# Substitutions in a minibinder against bacterial sugar efflux transporter B

The starting design was a 68-residue minibinder modelled with its first strand lying along the target, bacterial sugar efflux transporter B.

Starting design: KITHVMQNIDPNLGTVEFILLDSEGKKFSVIVPEKEVKKTLEKIQELLLKIDDMTDEEIKEAVKNLAN

Target, possibly a single domain: MVSFKHGDIFTFQLPNQKYIFGRILLDVKKQCIKPKLIDPNSPLSFYEGTILVEIYQALSENPTFTPSEILIPGFFLDPEPIKAGEWKIIDYQEVDPLQVEFPETLALVNGRQSFQRGEIILILPQKLDEDETYKIYPTITSPYALPKICLYQLGLTELLNPAQLKTMNLKRYDLRFSEHRSEIYQMLNENENQSYYQMSKRLGHDITRFY

Modelled complex:
């Protein structure tokens, strides 16, 4: 079993044999739950046993990390391939908590649709439309989906089969990639250009306490 | 008392795990085929109307039966 911590940079190969890189941003159990820093019913509790990672855009012929633009700015991941040594830890870059970003989803709170972003829960004041009473954006944490999601987000769709083209698009699971994002932020009377730190701090949360 | 309902999808298996969380952090879950998500949500809404009268064991059994 390979140990890991926030700041660790990992890599795996895509089907085109190129290396892609990610960084562990947060271990939910170790940094949030075990220290008793969150309420038991916090949205983060759903992600116990996962890590938050970010994925970088650049592909490399070698497992040597060079900083690049972010492809996926936060993804809750089941760390099983890292624990098994299948995905390799190859470098380290200290995490700045002020730069950490989270997936944006819809769930139900007391029967009401709610926006969720890290520790933030905001109940929607109205339904998206009449046919969407139960519409939620389910979370996805599968490490076996993530490589295919990366192919989709990179535009390497020739490496995906028709079923994967339908299911490996982050817009299905994360409002940050959805055409509905602006509509939801408008309903919430919130500015979608706020960083997670800015928005969460104003709403009474302080991500820095996890670090 | 159940306060939160979330879904986690496995696109490789074609399944969705429903996770119900109470105010004390207890979790109850069930896995259903993706095609049954809407039906399962309707059953959950019905269950939530009764849940204040149920024990944890009754809730666990009711949640398990959502897959039936």
């Amino acid at each position: 079993m390979v140990s890991f911590k926030h700041g660790d940079i990992f890599t795996f190969q895509l089907p085109n044999q190129k290396y892609i890189f990610g960084r562990i941003l947060l271990d939910v159990k170790k940094q949030c739950i075990k220290p008793k820093l969150i309420d038991p019913n916090s949205p983060l509790s759903f992600y116990e046993g996962t890590i938050l990672v970010e994925i970088y855009q650049a592909l490399s012929e070698n497992p040597t990390f060079t900083p690049s633009e972010i492809l996926i700015p936060g993804f809750f991941l089941d760390p099983e391939p890292i624990k098994a040594g299948e995905w390799k830890i190859i470098d380290y870059q200290e995490v700045d908590p002020l730069q950490v970003e989270f997936p944006e989803t819809l769930a139900l709170v007391n029967g009401r649709q709610s926006f969720q972003r890290g520790e933030i829960i905001l109940i929607l004041p109205q339904k998206l439309d009449e046919d969407e009473t139960y519409k939620i954006y389910p979370t996805i944490t599968s490490p076996y989906a993530l490589p295919k999601i990366c192919l989709y987000q990179l535009g390497l769709t020739e490496l995906l089969n028709p079923a994967q083209l339908k299911t490996m698009n982050l817009k299905r699971y994360d409002l940050r990639f959805s055409e509905h994002r602006s509509e939801i932020y408008q309903m919430l009377n919130e500015n979608e250009n706020q960083s997670y730190y800015q928005m969460s701090k104003r709403l009474g949360h302080d991500i820095t306490r996890f670090y | 008392k159940i306060t939160h309902v979330m879904q986690n999808i496995d696109p490789n298996l074609g399944t969705v795990e429903f996770i119900l969380l109470d105010s004390e952090g207890k979790k109850f879950s069930v896995i259903v085929p993706e095609k049954e998500v809407k039906k399962t949500l309707e059953k959950i809404q019905e269950l939530l109307l009764k849940i204040d009268d149920m024990t944890d064991e009754e809730i666990k059994e009711a949640v398990k039966n959502l897959a039936n």

Binder residues Thr3, Val5, Gln7 and Ile9 formed backbone hydrogen bonds along target Asn110, Leu108 and Thr139. The binder's His4, Met6, Ile19 and Leu21 gathered around target Phe46, while its Lys27 and Glu34 made salt bridges with target Glu48 and Arg172, respectively. All structures and effects on binding were computed, not measured.

## 1. Thr3 to Leu, Ile9 to Met, Gln45 to Leu

These three substitutions gave a better predicted binder, which became the current lead. Loop residue Leu3 added a backbone hydrogen bond to target Asn110. On the first strand, Met9 kept target Pro138, Thr139 and Tyr173 but lost Ile140. On the first helix, Leu45 gave up target Tyr134, which binder Lys38 now touched. No single substitution could be credited.

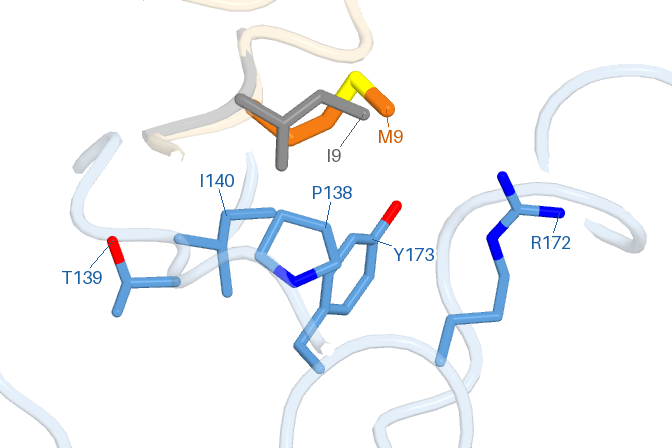
Ile9 to Met near target Pro138, Ile140 and Tyr173, with the old side chain gray, the new one orange and target residues blue. Dashes in these pictures mark polar contacts in a single prediction; a bond that most other predictions lack is treated as absent in the text.

## 2. Met6 to Ser, Asn8 to Met, Ile19 to Ser

Predicted affinity was far lower with these strand substitutions. Both serines still reached target Phe46, but position 6 lost target Tyr47. Met8 rested against target Thr141 in place of asparagine's hydrogen bonds to Thr139 and Thr141, and binder Lys27 lost its salt bridge. Thinner hydrophobic cover and missing polar bonds may both have contributed.

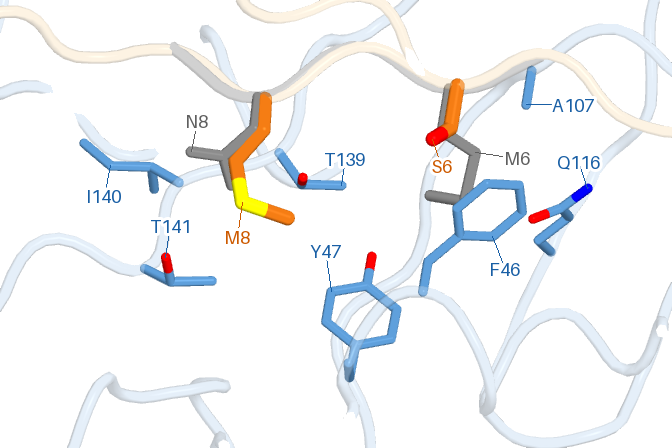
Met6 to Ser and Asn8 to Met near target Phe46, Tyr47, Thr139 and Thr141.

## 3. Glu24 to Asp, Leu41 to Arg, Glu46 to Lys

This step was predicted to be severely damaging, and the variant could not be placed reliably on the target. In the current lead, helix residue Leu41 lay against target Tyr134 and Ile136, loop residue Glu24 grazed target Pro40, and binder Glu46 had no lasting partner. A charge in that hydrophobic helix contact was a plausible but unproven cause.

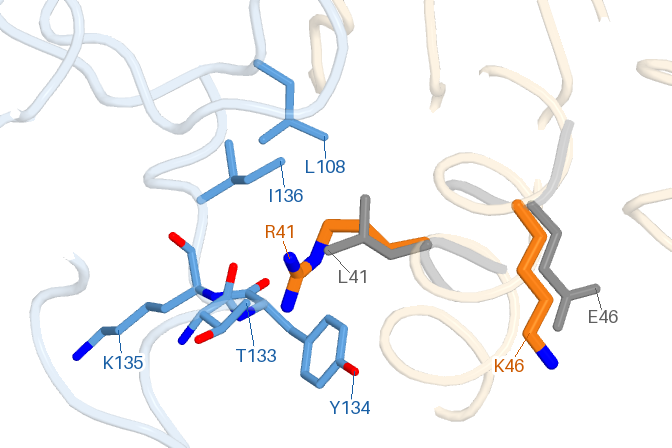
Leu41 to Arg and Glu46 to Lys, laid onto the earlier pose near target Tyr134 and Ile136.

## 4. Gly25 to Tyr

Tyrosine at this third-strand position made a poorer predicted binder. It settled against target Pro40, which glycine had only brushed, and binder His4 gained a hydrogen bond to target Gln116. However, binder Lys38 and Leu41 lost target Tyr134 and Ile136, respectively, perhaps offsetting those gains.

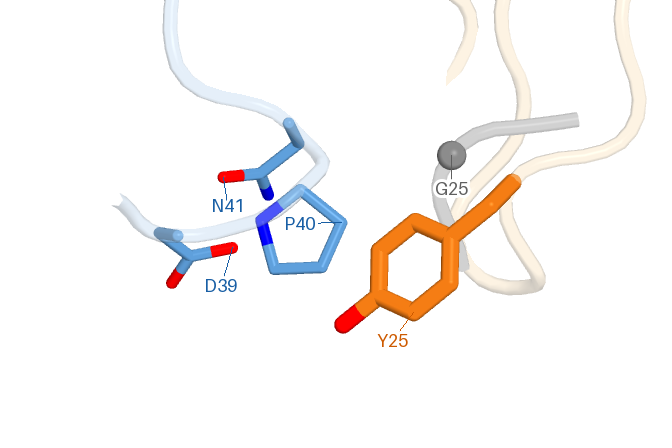
Gly25 to Tyr beside target Asp39, Pro40 and Asn41.

## 5. Leu21 to Phe, Ser23 to Ile, Lys38 to Leu

Together these substitutions were predicted to destabilize the complex. On the second strand, Phe21 kept target Phe46 but lost Asn41, to which the backbone of binder Ile23 now bonded. Binder Leu38 left target Tyr134, and binder His4 lost target Phe46 and Val109. The larger ring may have crowded its neighbours, though its effect was not isolated.

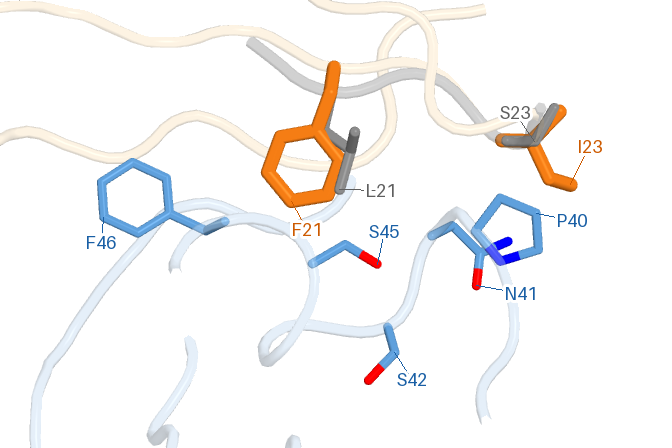
Leu21 to Phe and Ser23 to Ile near target Asn41, Ser45 and Phe46.

## 6. Gln7 to Phe, Pro11 to Asp, Lys27 to Ala

The result was a much poorer predicted binder. Phe7 added contacts with target Ala107 and Leu108, but Ala27 lost both the salt bridge to target Glu48 and the hydrogen bond to target Ser45. In the loop after the first strand, Asp11 lost target Ala145 and placed a charge against nonpolar Ile140 and Met168. These costs probably outweighed any benefit from the ring.

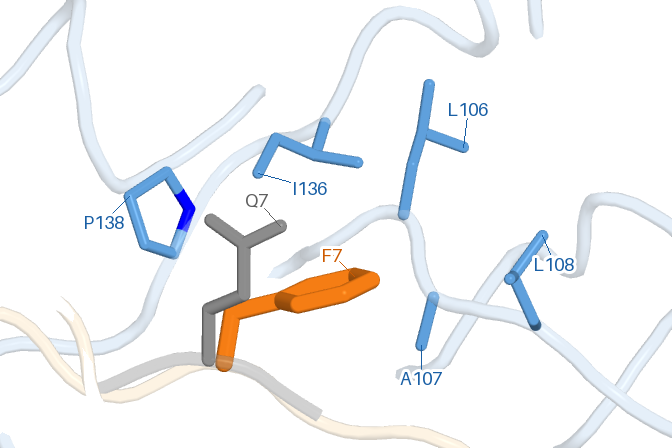
Gln7 to Phe among target Ala107, Leu108, Ile136 and Pro138.

## 7. Pro11 to Leu

This substitution alone left predicted affinity far lower. Leucine kept target Ile140 and Met168 and exchanged Ala145 for Thr167, while binder Leu41 lost target Ile136. Since a hydrophobic replacement did not suffice, proline's compact shape or its restraint of the loop probably mattered.

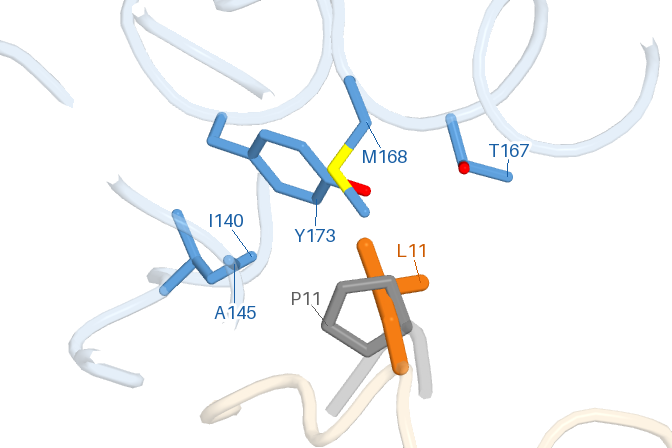
Pro11 to Leu near target Ile140, Ala145, Thr167 and Met168.

## 8. Ile2 to Leu, Pro11 to Ala, Asp22 to Glu

The combination was predicted to be damaging. Ala11 only skimmed the target patch that proline had occupied. Binder Leu2 and Leu45 gained packing with target Val109 and Gly111, respectively, and binder position 22 stayed at the fringe of target Asn41. The outcome again fitted a need for proline, although the other substitutions may have contributed.

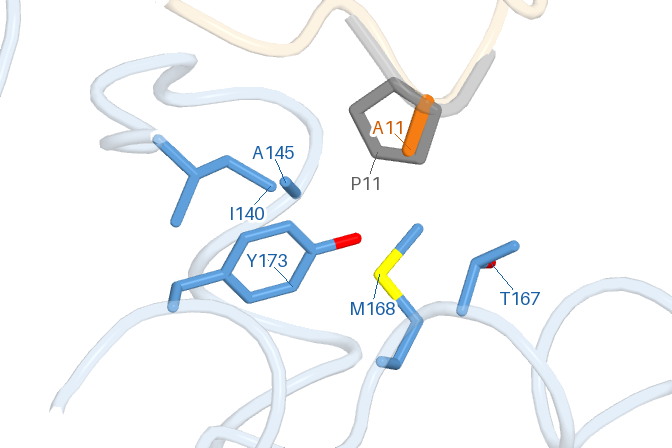
Pro11 to Ala near target Ile140, Ala145 and Met168.

## 9. Gly25 to Met

Predicted affinity was lower with methionine here. Like tyrosine, it leaned on target Pro40 while contacts disappeared elsewhere: binder Val5 and Leu21 stopped packing against target Leu108 and Asn41, and binder Lys27 lost its hydrogen bond to target Ser45. A side chain here may have disturbed a backbone shape suited to glycine.

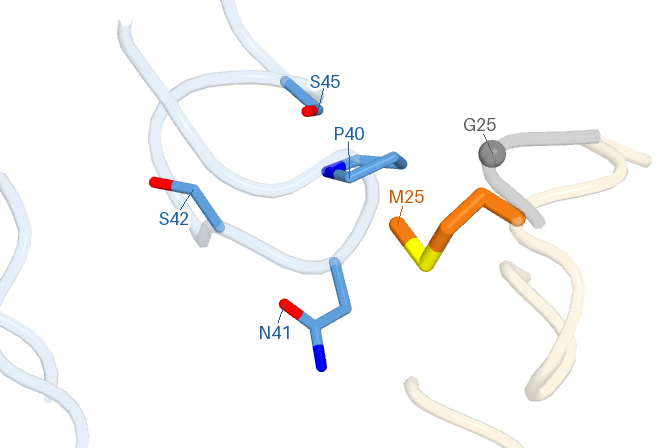
Gly25 to Met beside target Pro40, Asn41 and Ser45.

## 10. His4 to Lys

Lysine at this first-strand position was predicted to be advantageous, and the variant became the current lead. It retained the hydrogen bond to the backbone of target Asn41 and the contact with Phe46, while trading Val109 for Ile121. Binder Met6 and Leu21 gained target Thr139 and Ser45, although the helix lost some contact. Lysine's flexible chain may have combined nonpolar packing and hydrogen bonding more comfortably than the rigid ring.

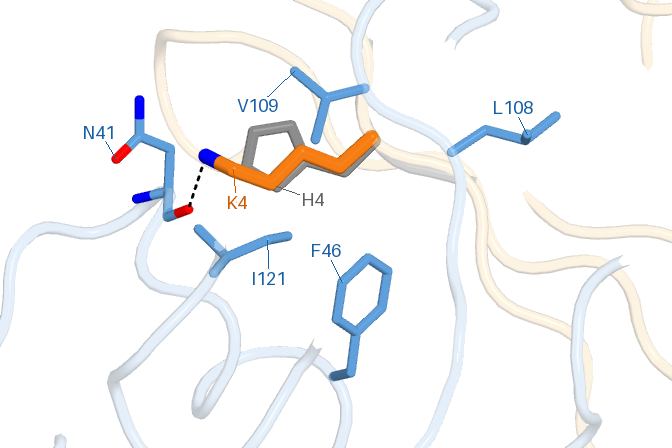
His4 to Lys among target Asn41, Phe46, Val109 and Ile121.

## 11. Met6 to Ser

On its own, this substitution was predicted to destabilize the complex greatly. Serine still met target Phe46 but no longer reached Tyr47 or Thr139. A short polar group was probably a poor match for this aromatic surface, which could also explain much of step 2.

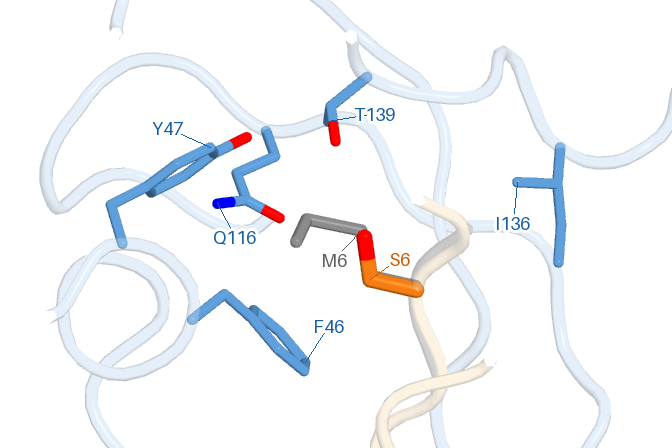
Met6 to Ser near target Phe46, Tyr47 and Thr139.

## 12. Leu21 to Phe, Glu34 to Tyr, Leu41 to Met

This variant was a poorer predicted binder and adopted a different pose. Binder Phe21 held no consistent contact, loop residue Tyr34 lay on target Phe46 with the salt bridge to Arg172 gone, and binder Met41 met target Pro138 instead of Tyr134. With the whole binder repositioned, the contacts could not single out a cause.

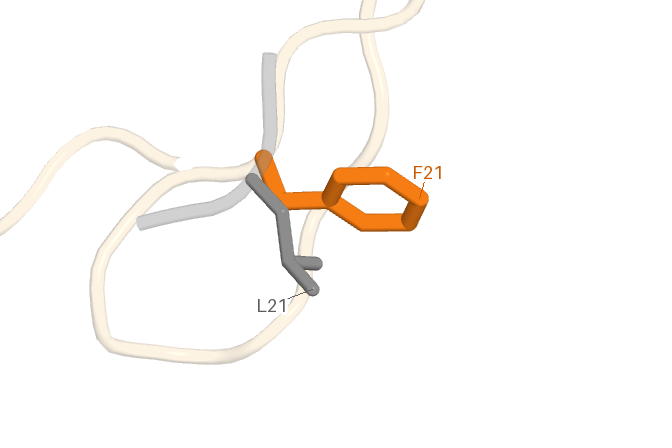
Leu21 to Phe, with the old binder laid onto the new pose and no target residue near enough to draw.

## 13. Val5 to Phe, Ser23 to Met, Leu48 to Gln

Far lower predicted affinity followed these substitutions. Yet binder Phe5 kept its contacts with target Leu108, and binder Met23 kept the backbone bond to target Asn41. On the first helix, Gln48 stayed against target Asn110 and added a hydrogen bond to the Gly111 backbone. The contacts did not explain the drop.

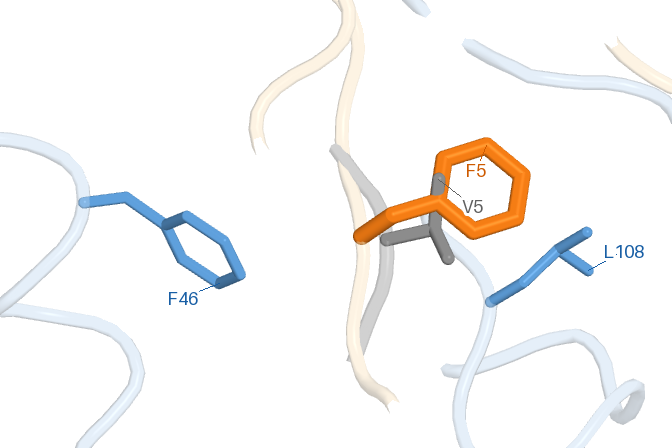
Val5 to Phe near target Phe46 and Leu108.

## 14. Leu21 to Asn

Asparagine here was predicted to be highly damaging. Leucine had fitted against target Asn41, Ser45 and Phe46, whereas its replacement made only glancing contact with Ser45. As the two side chains are similar in size, the loss of hydrophobic character was the likely reason.

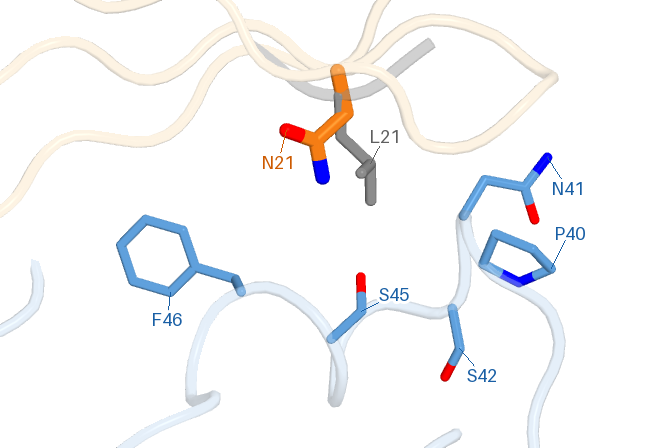
Leu21 to Asn beside target Asn41, Ser45 and Phe46.

## 15. Met6 to Gly, Gly25 to Val, Leu48 to Gln

These substitutions produced a far poorer predicted binder. Gly6 hardly reached target Phe46 and lost Tyr47 and Thr139. Binder Val25 met target Pro40 and binder Gln48 hydrogen-bonded to target Asn110, but binder Lys27 lost its salt bridge. Given step 11, removing methionine was probably a major cost.

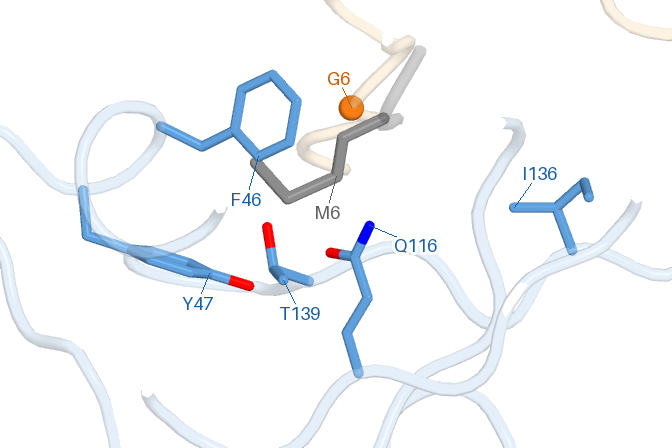
Met6 to Gly near target Phe46, Tyr47 and Thr139.

## The final design and what the target wants

The best design came from step 10 and carried Thr3 to Leu, His4 to Lys, Ile9 to Met and Gln45 to Leu. It was a far better predicted binder than the start, with a confidently modelled interface.

Final design: KILKVMQNMDPNLGTVEFILLDSEGKKFSVIVPEKEVKKTLEKILELLLKIDDMTDEEIKEAVKNLAN

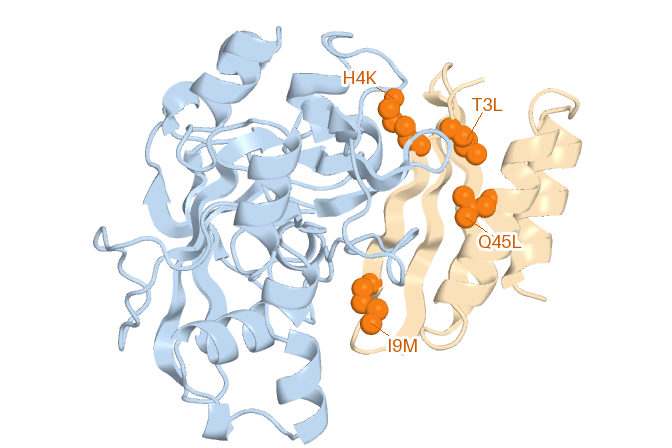
The whole final complex, with the target pale blue, the binder pale orange and side chains that differ from the start as orange spheres.

The predictions favored a binder whose first strand and preceding loop paired with the backbone of target Leu108, Asn110 and Thr139. Around target Phe46, they preferred a long nonpolar Met6, an aliphatic Leu21 and lysine over histidine at position 4, with Ile19 alongside. Proline suited binder position 11, facing target Ile140, Ala145 and Met168, and glycine suited position 25.

Other preferences rested on combined substitutions. Binder Leu3, Met9 and Leu45 were favored as a set, and the predictions supported keeping the hydrogen-bonding Asn8, the charged Lys27 and Glu34, and the hydrophobic Leu41. They argued against shrinking position 6, making position 21 polar, replacing Pro11 or adding bulk at position 25. New aromatic rings at positions 5, 7, 21 and 34 appeared only in poorer predicted binders, although none was tested alone.